A nanobody against a bacterial DUF600 family protein

The exposed edge of a β-sheet offers a partner backbone hydrogen bonds, but almost any extended peptide can supply those, so recognition also depends on the side chains. This site on a bacterial DUF600 family protein posed that problem, with strands lying beside helices that mixed aromatic and aliphatic residues with lysines.

Target sequence: MIDIPYQSIFNTLQEVLPDDWHKVVFYAQYGENSYSMKYFVDSGDGVYTECFKLKGISKKDIIKAFAVIDSQIMPVRKELSKKDTWYVMTLIVDDEGNFKADYEYEDISEDSIGYYQRWKEKYLNQ

Starting nanobody: QVQLVESGGGLVQAGGSLRLSCGASGTLIRYYDMGWYRQASGKQRELVASITTDLITEYADSVKGRFTISRDNAKNTVYLQMNSLKPEDTAVYYCKAVIPDPLLLYAYWGQGTQVTVSS

Residues are numbered sequentially along each chain, without an antibody scheme. All structures and binding outcomes here were predictions, with no affinity measurements behind them.

At the start, the nanobody's CDR3 ran along a target strand. Its Leu103, Leu105 and Ala107 made backbone hydrogen bonds with target Lys38, Ser36 and Tyr35, respectively, and framework Trp109 bonded to target Asn33 and Asp70. Each design was made from, and compared with, the best so far, called the incumbent.

The first design swapped Pro100 to Phe, Leu104 to Met and Tyr106 to Trp, all in CDR3, and predicted affinity was much higher. Proline had made no steady contact, whereas Phe100 lay against target Phe52 and Lys59. Met104 kept leucine's contact with target Tyr116 and added Tyr27, while Trp106 extended from target Ser36 to Gln29. The added burial probably helped, though no single swap could be credited. This design became the incumbent.

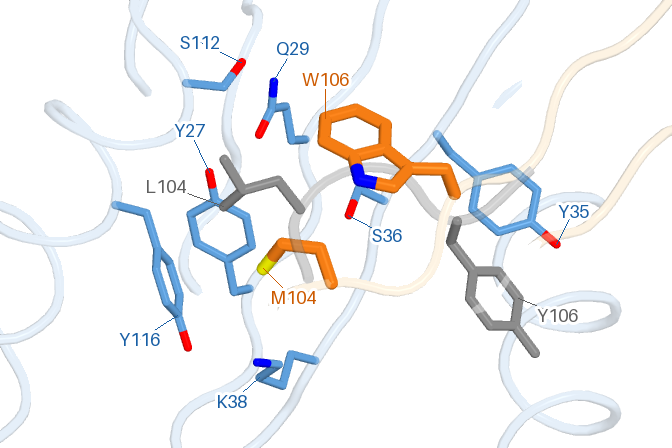
Leu104 to Met and Tyr106 to Trp near target Tyr27, Gln29, Ser36 and Tyr116, with old side chains gray, new ones orange and target residues blue. Here and below, any dashes link polar atoms that lie close in one sampled model; the discussion ignores those that don't recur across predictions.

With Phe100 to Gly, computed binding went down sharply. Glycine made a backbone hydrogen bond to target Lys59 but gave up the packing on Phe52 and Lys59, and binder Met104 lost target Tyr27. A polar bond apparently could not replace a ring resting on another ring and on a lysine's hydrocarbon stem.

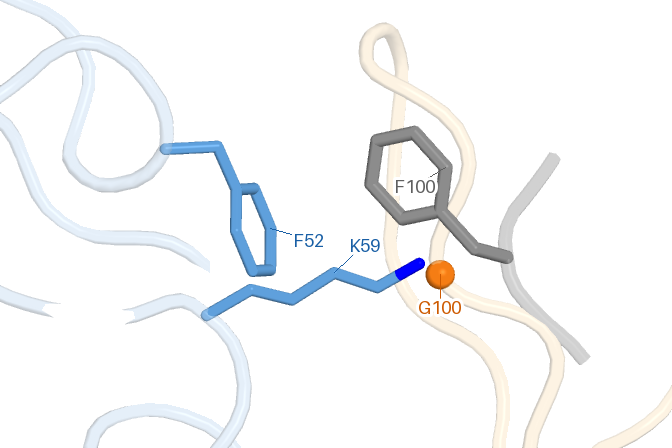
Phe100 to Gly beside target Phe52 and Lys59.

Phe100 to Trp, Ala107 to Asp and Tyr108 to Leu together were expected to reduce affinity greatly. The complex could not be placed reliably, so the fate of the old contacts with target Phe52, Lys59, Tyr35 and Ser34 was unknown. A larger ring or a charge beside Tyr35 might each have been disruptive.

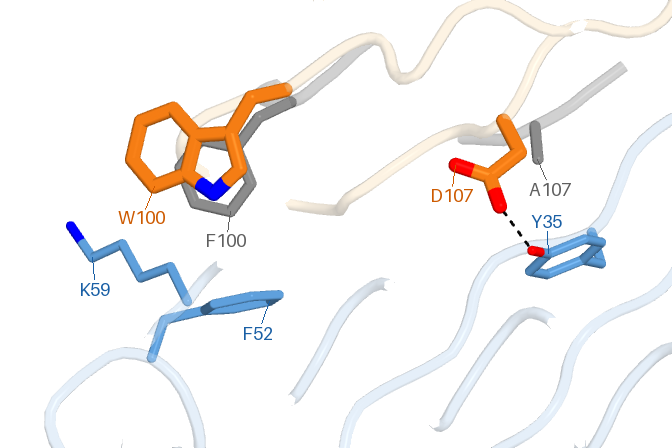
Ala107 to Asp and Phe100 to Trp with target Tyr35, Phe52 and Lys59.

Leu105 to Phe left predicted affinity about the same. The ring kept leucine's backbone bond to target Ser36 and its packing on Phe52 and Ile63, and added Tyr35 and Phe66. This hydrophobic patch seemed to accept extra bulk without rewarding it, and leucine stayed.

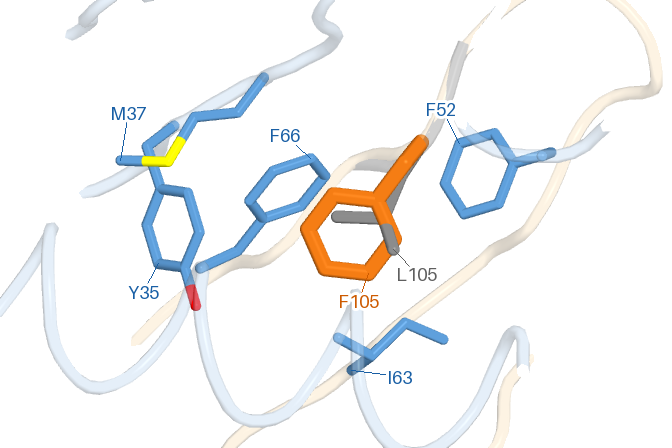
Leu105 to Phe among target Tyr35, Met37, Phe52, Ile63 and Phe66.

Tyr108 to Arg was expected to give a much weaker binder. Both side chains rested on target Ser34, and framework Arg45 even gained a contact with target Met74. The contacts did not explain the loss, although a flexible cation may be a poor substitute for a flat ring here.

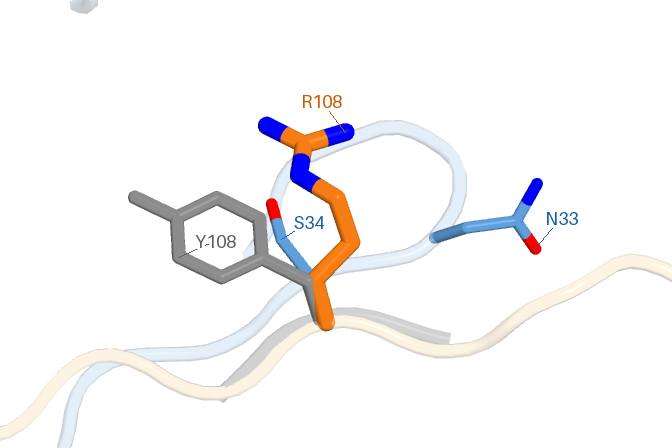
Tyr108 to Arg beside target Asn33 and Ser34.

When Phe100 to Val, Leu103 to Phe and Tyr108 to Arg were combined, computed binding went down. Val100 kept target Phe52 and traded Lys59 for Ile63, Phe103 retained the backbone bond to Lys38, and Arg108 only grazed Asn33 and Ser34. Binder Leu105 gained contacts with target Tyr35 and Met37. The arginine, already costly alone, was a plausible cause.

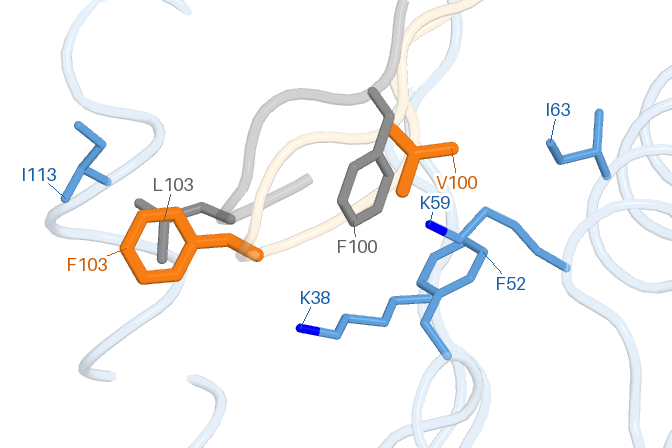
Phe100 to Val and Leu103 to Phe with target Lys38, Phe52, Lys59, Ile63 and Ile113.

For Glu58 to Val in CDR2, with Phe100 to Trp and Met104 to Tyr, predicted affinity was far lower. No dependable binding mode emerged. Glu58 had only brushed target Lys64, while the other two swaps enlarged side chains already fitted against the target, so crowding was one possibility.

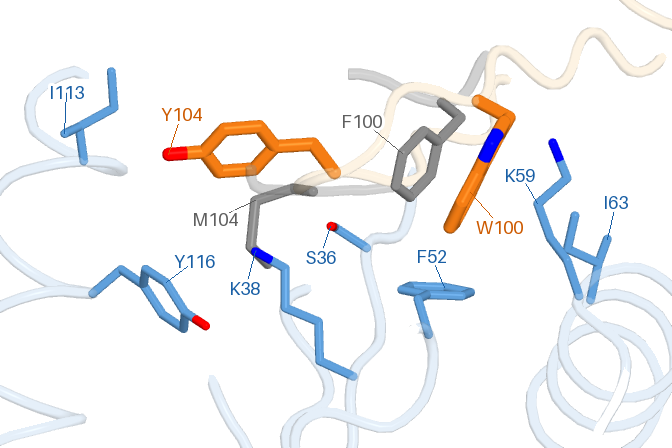
Phe100 to Trp and Met104 to Tyr near target Lys38, Phe52, Lys59, Ile63 and Tyr116.

Leu103 to Asp was expected to enhance affinity. The backbone bond to target Lys38 persisted, and binder Leu105 gained target Tyr35 while losing Phe52. A carboxylate near a lysine may have been electrostatically favorable, though no salt bridge appeared. Asp103 joined the incumbent.

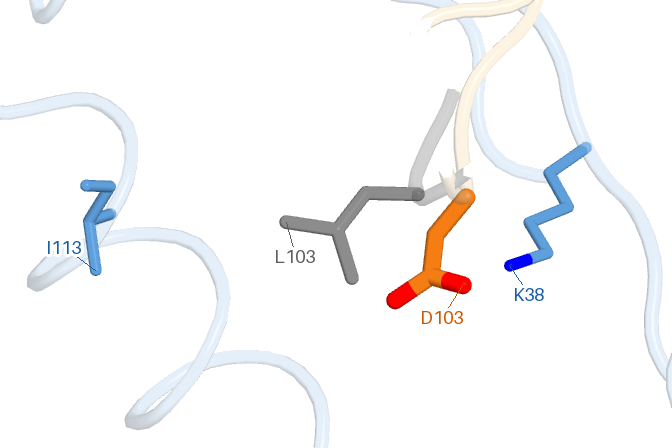
Leu103 to Asp beside target Lys38 and Ile113.

Computed binding went down steeply with Phe100 to Trp, Asp103 to Gln and Ala107 to Lys. The model gave no trustworthy pose for this design, which removed the acid near target Lys38 and put a long cation where alanine had fitted against Tyr35. As in the earlier unplaced designs, Trp100 was present but never tested alone.

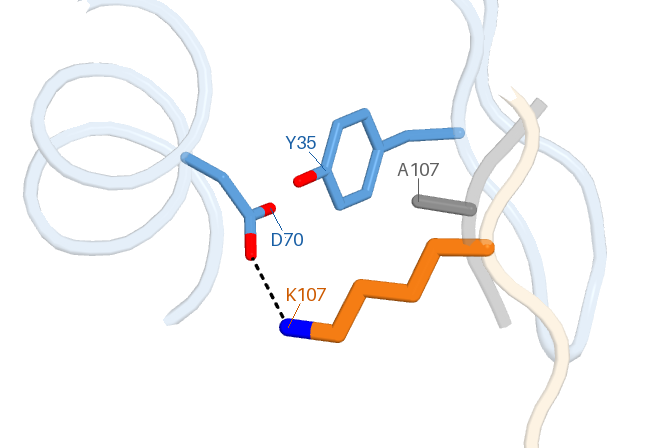
Ala107 to Lys with target Tyr35 and Asp70.

Phe100 to Ile, Met104 to Leu and Leu105 to Ile made predicted affinity much lower. Ile100 still met target Phe52, Lys59 and Ile63, and Leu104 still met Tyr27, Lys38 and Tyr116. Ile105 kept Ser36, Ile63 and Phe66 but lost Tyr35. So small a change in partners hardly explained the drop, suggesting that shape mattered as well as hydrophobicity.

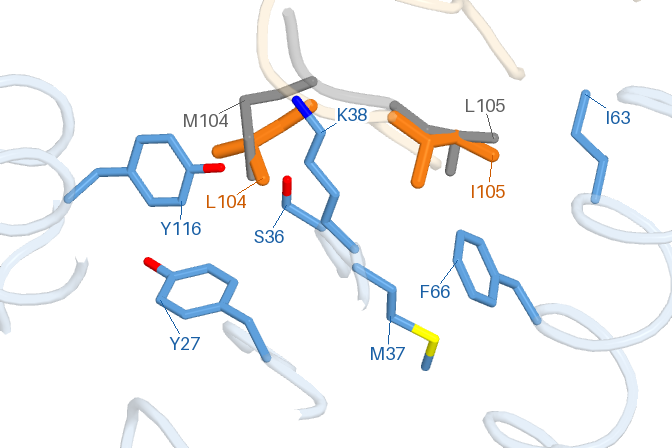
Leu105 to Ile and Met104 to Leu near target Tyr27, Lys38, Ile63, Phe66 and Tyr116.

Leu105 to Val alone was expected to be a weaker binder. Valine kept target Ser36, Ile63 and Phe66, added Phe52 and a backbone bond to Met37, and lost Tyr35. Like isoleucine, it branches next to the backbone, and may have filled the patch less well than leucine or phenylalanine.

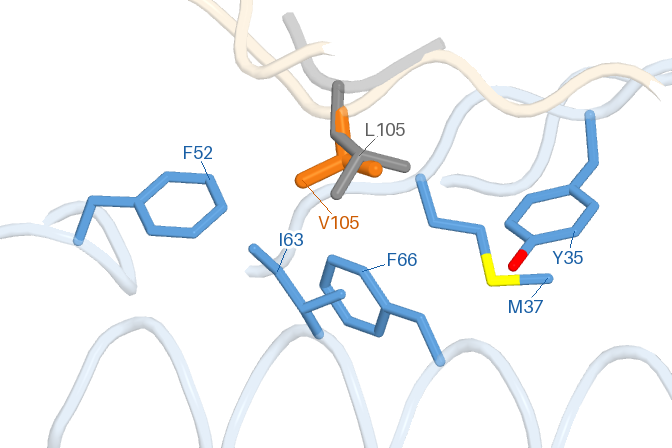
Leu105 to Val among target Tyr35, Met37, Phe52, Ile63 and Phe66.

Glu58 to Met, Lys96 to Trp and Met104 to Ile were expected to reduce affinity severely. A salt bridge from Glu58 to target Lys60 became mere packing. At the base of CDR3, Trp96 kept the hydrogen bond to target Tyr35 but packed on Ile63 instead. Ile104 lost target Tyr27, Lys38 and Tyr116, barely reaching Ser36, and binder Leu105 lost Tyr35 and Phe66. New contacts elsewhere apparently did not compensate.

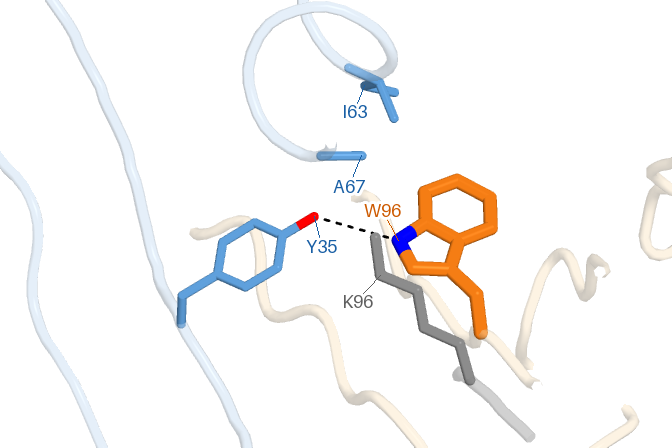
Lys96 to Trp with target Tyr35, Ile63 and Ala67.

Phe100 to Gly, now alongside Asp103, made computed binding go down. The ring had covered target Phe52, Lys59 and Ile63, whereas glycine held no steady contact, again pointing to the value of burial here.

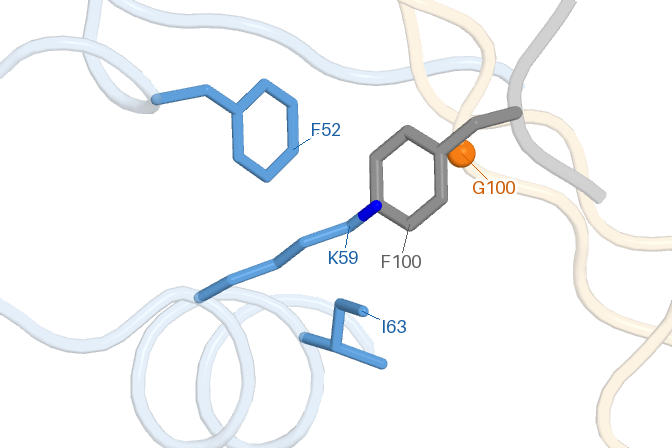
Phe100 to Gly with target Phe52, Lys59 and Ile63.

With Leu28 to Gly, Tyr31 to Met and Asp33 to Leu in CDR1, predicted affinity was higher. None of the old residues had steadily touched the target, and of the new ones only Leu33 grazed it, at Ile63. However, binder Tyr32 now packed on target Lys59 and Ile63, and Leu105 regained Phe52. The benefit may have come indirectly from a resettled loop. All three swaps passed into the incumbent.

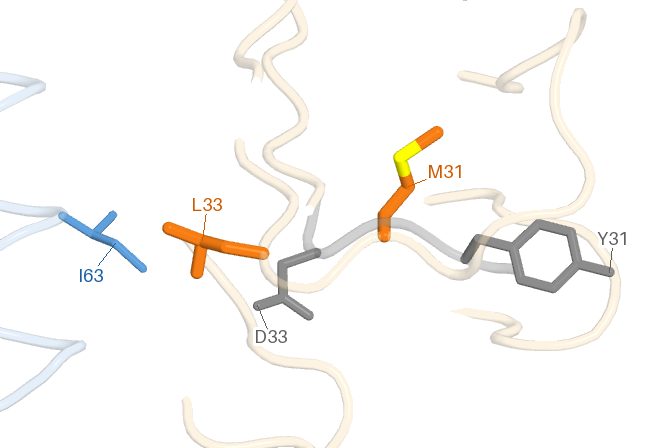
Asp33 to Leu and Tyr31 to Met with target Ile63.

Lys96 to Glu was expected to be a far weaker binder. The hydrogen bond to target Tyr35 survived but the packing on it did not, and framework Arg45 lost target Met74 along with its like-charge approach to Lys78. Lysine's long stem, its positive charge or both probably mattered.

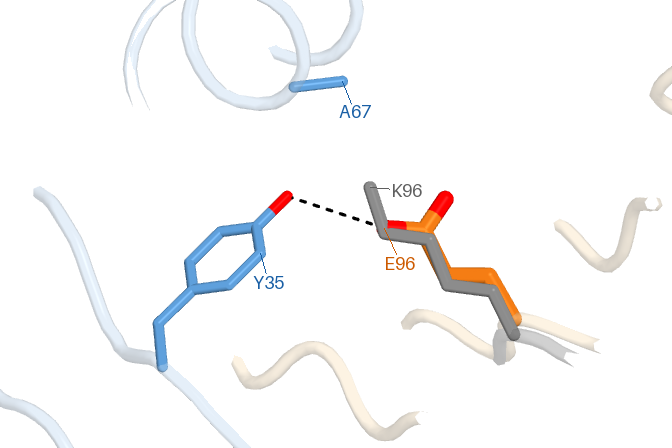
Lys96 to Glu beside target Tyr35 and Ala67.

The best design therefore carried Gly28, Met31, Leu33, Phe100, Asp103, Met104 and Trp106. Its interface was modelled with confidence, and its predicted affinity was far higher than at the start.

Final nanobody: QVQLVESGGGLVQAGGSLRLSCGASGTGIRMYLMGWYRQASGKQRELVASITTDLITEYADSVKGRFTISRDNAKNTVYLQMNSLKPEDTAVYYCKAVIFDPDMLWAYWGQGTQVTVSS

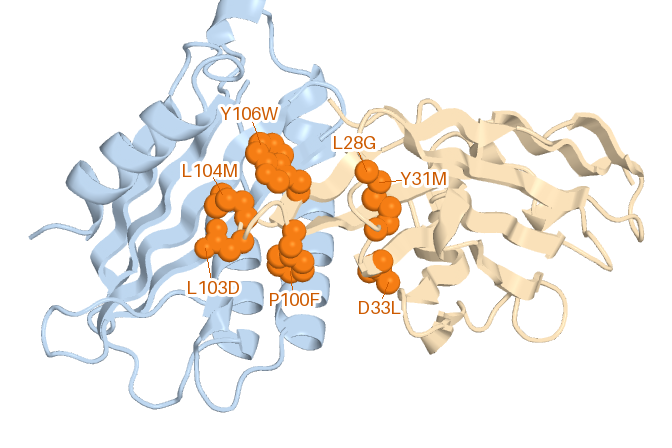
The final complex, with the target pale blue, the binder pale orange and side chains that differ from the start as orange spheres.

The predictions favored a binder that pairs with the target strand through the backbone of positions 105, 107 and 109 and covers the neighboring helical patch of Phe52, Lys59, Ile63 and Phe66. That meant phenylalanine at binder position 100 and leucine or phenylalanine at 105, supported by Tyr32. They also favored Lys96 against target Tyr35, Tyr108 over Ser34, and an acid at 103, although it held no steady contact in the final model. Met104, Trp106 and the CDR1 swaps were supported only in groups. The substitutions to avoid were Gly100, Val105, Arg108 and Glu96, while Trp100, β-branched residues at 100 or 104 and charges at 107 remained suspect from combinations alone.